# Editing a minibinder against a periplasmic heavy metal sensor

The starting design was an 81-residue minibinder directed at a periplasmic heavy metal sensor from Flavobacteriaceae, or possibly one domain of that protein.

Target: MRIKGSTILLLGLLFAQVNFAQMADCTLGLGGKDTEVIIKVFHLNEEQKSQLDMWVAEYQLSSRLIQEEVDQLLESHPQKTPEDLEKLAVKYNTLKTKLFNISRAYDQELIALFDQRQYEVYLELCNEVNRKPMSKSANEH

Starting binder: MVEFEDLSEELQERKKEILENFKKELKNGFFGGIKYLEMLNKVKSKESFMEFLKEEYDLEVDEDEEDDFYVVFMRRFLRLQ

This is the structural model for those sequences.
Amino acid sequence: MRIKGSTILLLGLLFAQVNFAQMADCTLGLGGKDTEVIIKVFHLNEEQKSQLDMWVAEYQLSSRLIQEEVDQLLESHPQKTPEDLEKLAVKYNTLKTKLFNISRAYDQELIALFDQRQYEVYLELCNEVNRKPMSKSANEH
Amino acid sequence: MVEFEDLSEELQERKKEILENFKKELKNGFFGGIKYLEMLNKVKSKESFMEFLKEEYDLEVDEDEEDDFYVVFMRRFLRLQ
């Protein structure tokens, strides 16, 4: 009967491990509706604003076809049964994740441009919302 | 096709509560995109949605209402972003 006791303990440990690393990255959502908020909150100077405007335009170009695919998916995919919505949700999640990853890459570029005071504001924001700050230097995960 | 009005009155009210709370979360600062993805991962299957309801809202949906509630909720949720 030692096997049953060990199995229960191992399963308990696995659940505990899954719960440890739940903090998501502190993303800003570059390319979305928040461009003016980013400028205001971080007090971007003119050179930073110009670079941000260029990245927003690049995001819009890079994301356009994906966004059109999202719209088409929601318009044409069956939505009558739970199975319909489960299949739709998987496809939708894939597309939304692609959009998120494009935006996150630009967030990293913007954060790399922050001066010390701007980055301190960013760290305070991330702490307030319980998100993991991205570093100013591109680091591997 | 099942509609919102086909749900029990309790589930109609709980759907409104859940979606309004989530809309408020989406409007809090920059984090709408990641919060939407986090919620989508919780609700992308009927089973995970029922677990979410139990854990976050202390709501256990009767087995004969699960399908209708999931369909009605998901059709609105997917259009929030």

The binder's loop residue F30 lay among target L28, D34, V37, I38, F42 and L125, with F31 beside it. Binder helix 2 placed I34, Y36, L37 and L40 along the target helix running through Y92 to F100, while its E38 formed a salt bridge with target R131. Binder helix 4, including Y70, V71 and L78, covered target residues between L74 and Y92.

All structures and binding effects here were computed rather than measured, and may be mistaken. Each step edited the current lead, the best design up to that point, and was compared with it.

## Step 1: F31Q

Here F31Q raised predicted binding. The phenylalanine had rested against target C26, T27, L125, V129 and R131. Glutamine kept the V129 contact and exchanged the remaining packing for a hydrogen bond to the T27 backbone. This partly polar site probably suited an amide able to pair with the target's loop. The variant became the current lead.

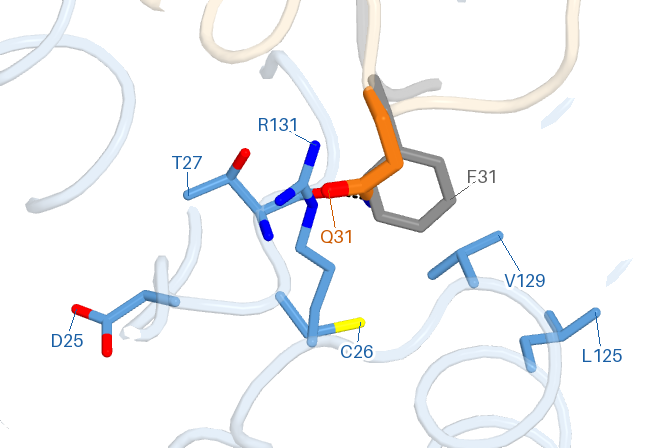
F31Q near target T27, V129 and R131, with the old side chain gray, the new one orange and target residues blue. Dashes in these pictures mark polar contacts in a single prediction; the discussion ignores those that don't recur across predictions.

## Step 2: N41D+S45T

Following N41D+S45T, the complex showed improved binding in the model. Position 41, in binder helix 2, had no steady target contact as either residue. In the following loop, S45 had only grazed target E86, whereas threonine packed against it. The added methyl group may have helped, but neither edit was tested alone. Both joined F31Q in the current lead.

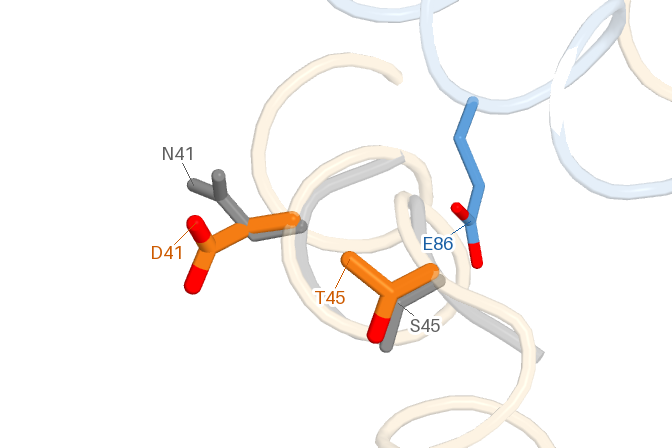
N41D+S45T, shown with target E86.

## Step 3: L40R

Relative to the current lead, L40R was predicted to make a much poorer binder. Leucine had packed against target Y92 and N93. Arginine kept N93 and hydrogen-bonded to T97, but left Y92, and the binder's Q31 lost its bond to target T27. The new polar contact apparently could not replace nonpolar packing on the tyrosine ring. L40 was retained.

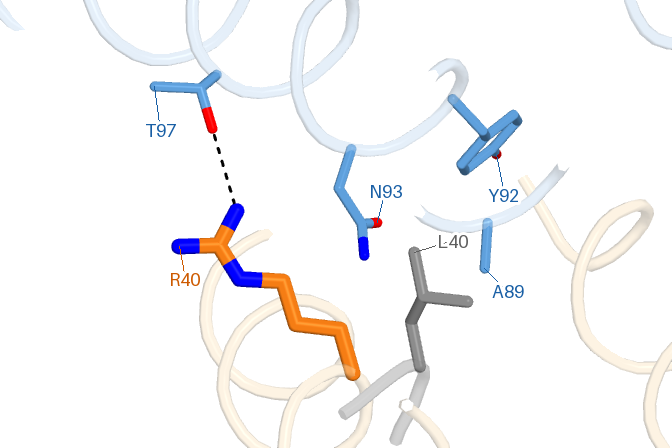
L40R beside target Y92, N93 and T97.

## Step 4: F30H+L37Q

With F30H+L37Q in place, the modelled target was engaged far worse than by the current lead. Histidine merely brushed target T27, L28 and D34, leaving the hydrophobic patch that F30 had covered. Glutamine only skimmed target K96 and F100, where L37 had packed, and binder K35 came near the like-charged target R131. Both edits made nonpolar contacts more polar, and their shares of the loss could not be separated. Neither was kept.

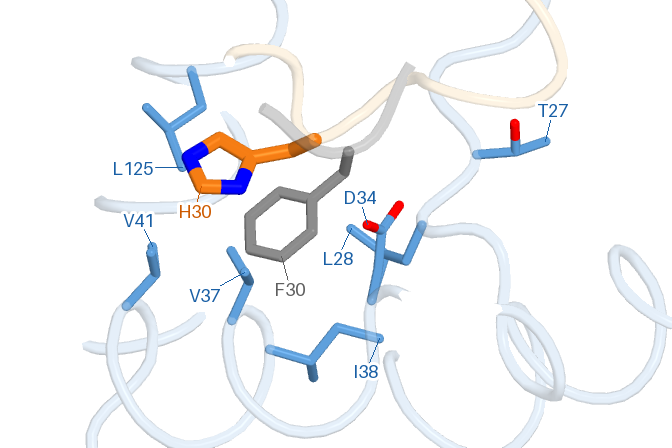
The F30H edit near target L28, D34, V37 and I38.

## Step 5: K44F+Q81F

Here K44F+Q81F kept predicted binding roughly steady. K44, at the end of binder helix 2, had scarcely reached target E86 and A89; phenylalanine packed on A89, V90 and N93. At the binder's C-terminus, F81 made a backbone hydrogen bond to target K96, which Q81 had only grazed. These added contacts brought no clear benefit, and the current lead stood.

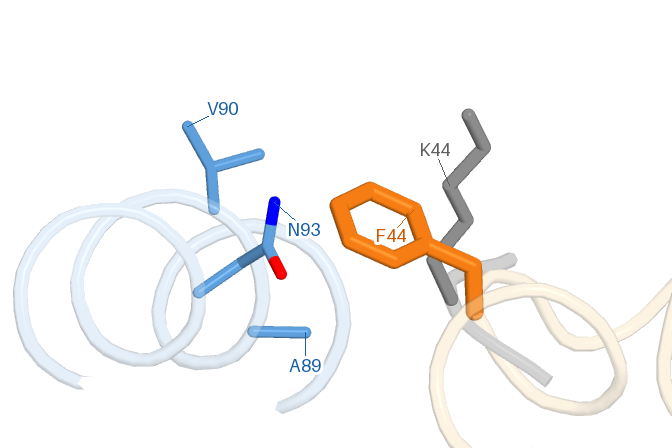
The K44F edit beside target A89, V90 and N93.

## Step 6: L78E

Following L78E, predicted binding was severely impaired. Leucine had nestled against target L74, L88 and Y92, with a backbone hydrogen bond to Y92. The variant could not be placed reliably, so its contacts were unknown. A likely cause was the cost of stripping water from a carboxylate among nonpolar side chains. The edit was dropped.

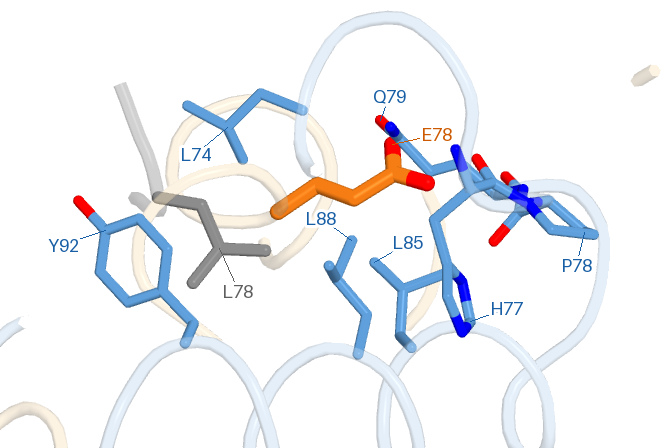
L78E near target L74, L88 and Y92, with the variant laid onto the earlier design's pose.

## Step 7: Q31L

Relative to the current lead, Q31L gave a poorer predicted binder. By this stage Q31 hydrogen-bonded to target R131 as well as the T27 backbone. Leucine packed on V129 and R131 but could form neither bond. Since glutamine had also outperformed phenylalanine, hydrogen bonding seemed more valuable here than hydrophobic bulk. Q31 stayed.

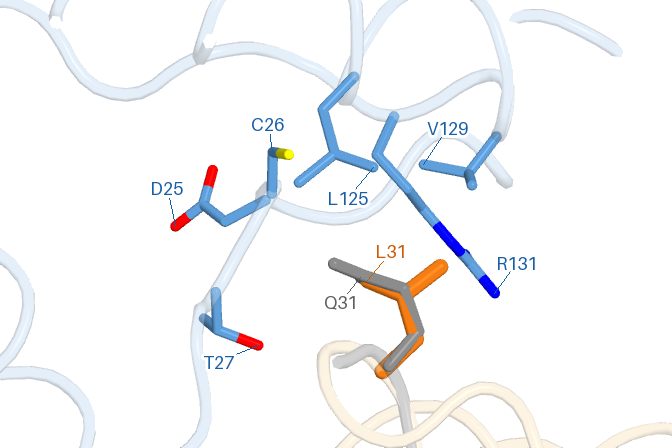
Q31L near target T27, V129 and R131.

## Step 8: F30V

With F30V in place, predicted engagement of the target was far worse. Valine reached target L28 and V37, but no longer D34, I38, V41, F42 or L125. Nonpolar character alone was apparently insufficient without the reach and broad face of the phenyl ring. F30 was retained.

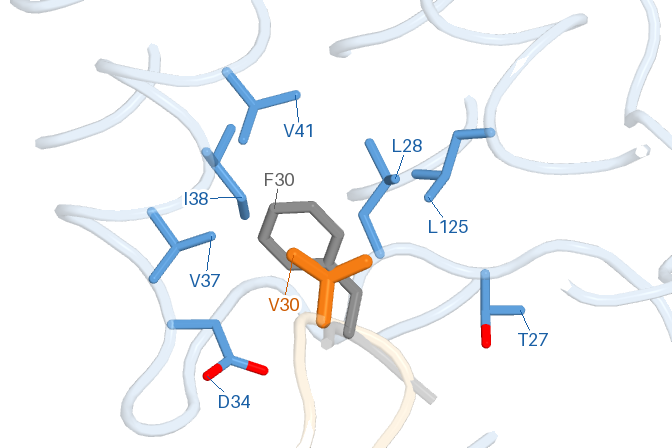
F30V among target L28, V37, I38, V41 and L125.

## Step 9: K44V+Y70E

Here K44V+Y70E sharply lowered predicted binding, leaving no dependable pose. K44 had been marginal to the interface, while Y70 had packed on target P82 and E86. Replacing that ring with a negative charge near E86 was a plausible cause, although the pairing prevented assigning the loss to either edit. Both were discarded.

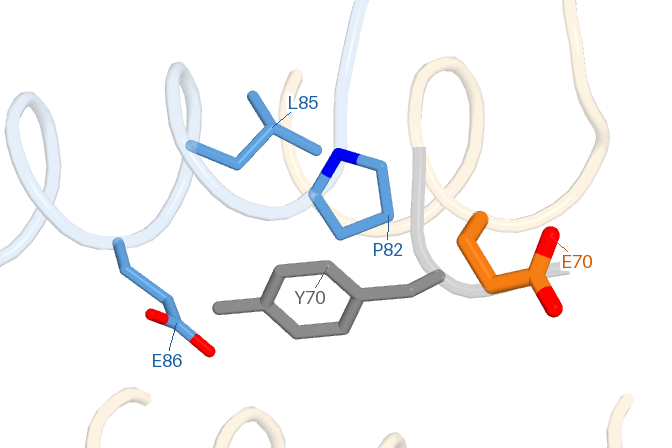
The Y70E edit near target P82, L85 and E86.

## Step 10: K44G

Following K44G, modelled binding was essentially unchanged. Glycine, like lysine, made only glancing contact with target E86 and A89. The lysine side chain therefore seemed to contribute little, consistent with the neutral result of K44F+Q81F. The current lead kept K44.

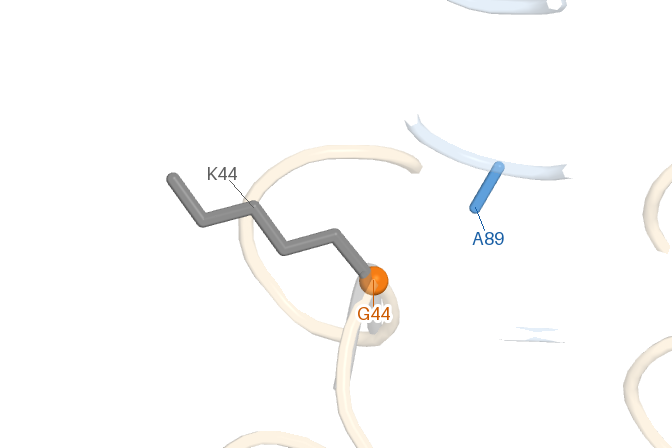
K44G beside target A89.

## Step 11: L78V

Relative to the current lead, L78V made a far poorer binder in the prediction. Valine preserved the packing on target L74 and Y92 and the backbone hydrogen bond, but fell short of L88. Binder K46 also lost contact with target P82. Together with L78E, this suggested that the site needed both leucine's nonpolar character and its length. L78 stayed.

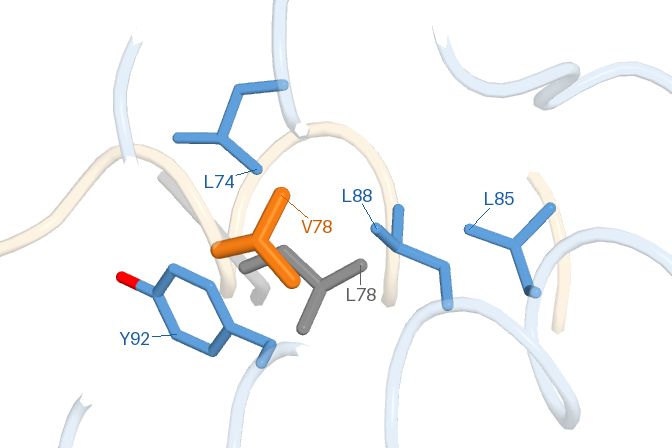
L78V among target L74, L85, L88 and Y92.

## Step 12: F30A

With F30A in place, the target was predicted to be engaged worse than by the current lead. Alanine retained only target L28 from the patch under F30, and binder L40 lost its packing on target Y92. This again pointed to the ring's value, though the contacts did not explain why alanine cost less than valine. The edit was rejected.

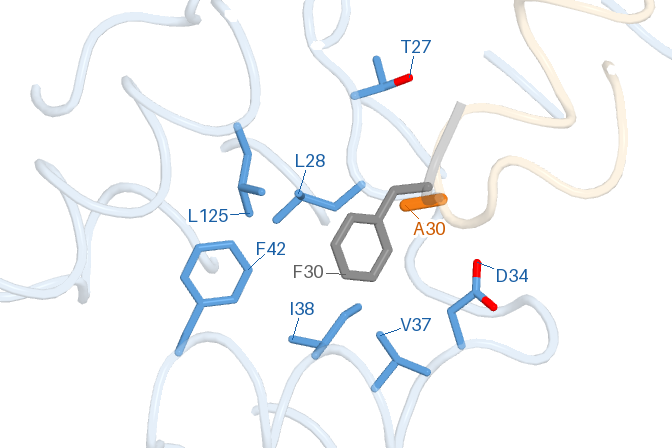
F30A near target L28, V37, I38, F42 and L125.

## Step 13: L40K

Here L40K greatly lowered predicted binding. Like arginine, lysine kept target N93 but lost Y92, and the bond from binder Q31 to target T27 disappeared. Binder Y36 gained a hydrogen bond to target N93, but binder E47 approached the like-charged target E86. Both long, positive side chains thus seemed poor substitutes for leucine's packing, and L40 remained.

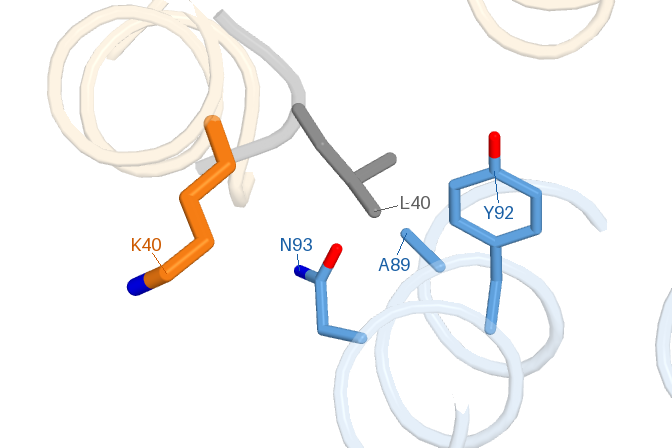
L40K beside target A89, Y92 and N93.

## Step 14: L37A

Following L37A, the complex showed greatly impaired binding in the model. Leucine had packed on target K96 and F100, whereas alanine made no lasting contact. Binder Q31 and L40 also lost their packing on target V129 and Y92, respectively. L37 probably both covered this surface and steadied its neighbours, and it was retained.

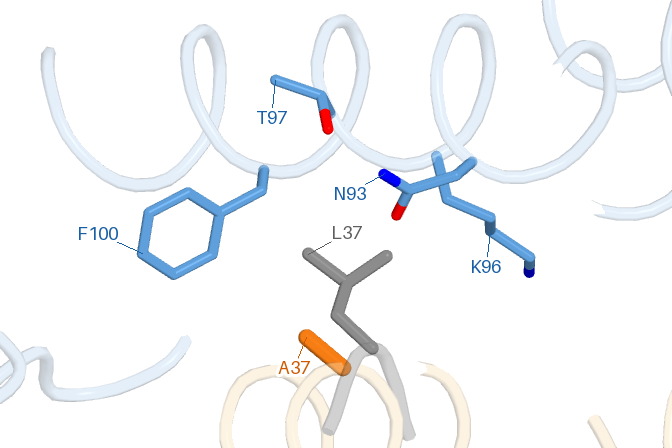
L37A facing target K96 and F100.

## Step 15: V71E

Relative to the current lead, V71E was predicted to produce a much poorer binder. Valine had packed against target K80, T81, P82 and L85. Glutamate lost K80, forming no salt bridge with it, and binder L78 slipped from target L74. A charge against proline and leucine was probably unfavorable even though much of the local contact persisted. V71 stayed.

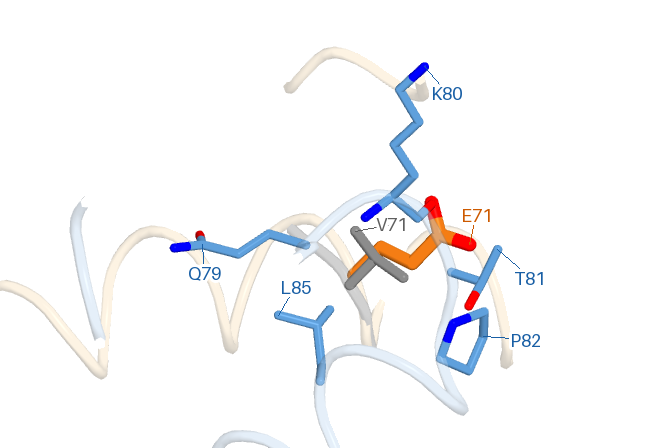
V71E near target K80, T81, P82 and L85.

## Step 16: Y36Q

With Y36Q in place, predicted engagement was far worse than with the current lead. Glutamine still hydrogen-bonded to target Y92 and packed on it, as tyrosine had, but the binder shifted. Its F30 left target V37, I38 and V41, while its I18 and F22 moved onto part of that patch. The local contacts did not explain the loss; the tyrosine ring may have helped hold the binder's orientation. The edit was not kept.

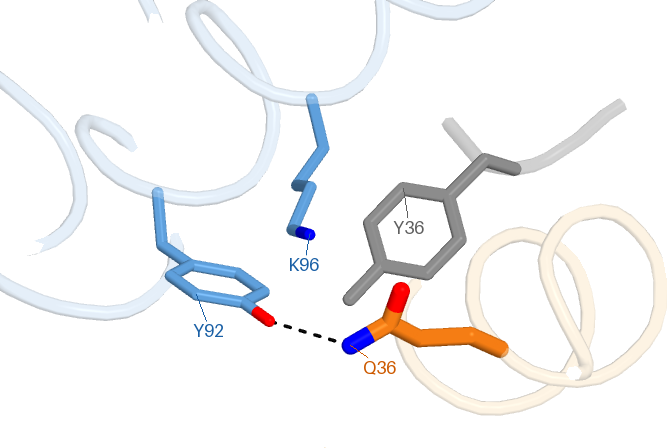
Y36Q near target Y92 and K96, with the old binder laid onto the new pose.

## The final design

The best design overall carried F31Q+N41D+S45T. It was predicted to bind far better than the starting design, with a confidently modelled interface.

Final binder: MVEFEDLSEELQERKKEILENFKKELKNGFQGGIKYLEMLDKVKTKESFMEFLKEEYDLEVDEDEEDDFYVVFMRRFLRLQ

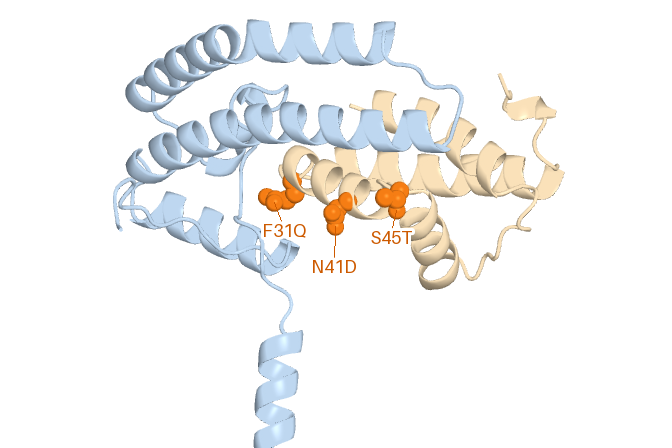
The final complex, with the target pale blue, the binder pale orange and side chains that differ from the start as orange spheres.

## What this target wants from a binder

The predictions favored well-fitted nonpolar side chains at the main packing sites. These were phenylalanine at binder position 30 over the target patch around V37 and I38, leucine at 37 against K96 and F100, leucine at 40 against Y92, valine at 71 against P82 and L85, and leucine at 78 reaching L74, L88 and Y92. Tyrosine was preferred to glutamine at binder position 36, and keeping binder Y70 appeared prudent, although it was never edited alone.

At binder position 31, the predictions favored glutamine, able to hydrogen-bond to target T27 and R131. Binder D41 and T45 were supported as a pair, while position 44 appeared tolerant. The changes to avoid were shortening the side chains at binder positions 30, 37 and 78, and introducing charge at 40, 71 or 78.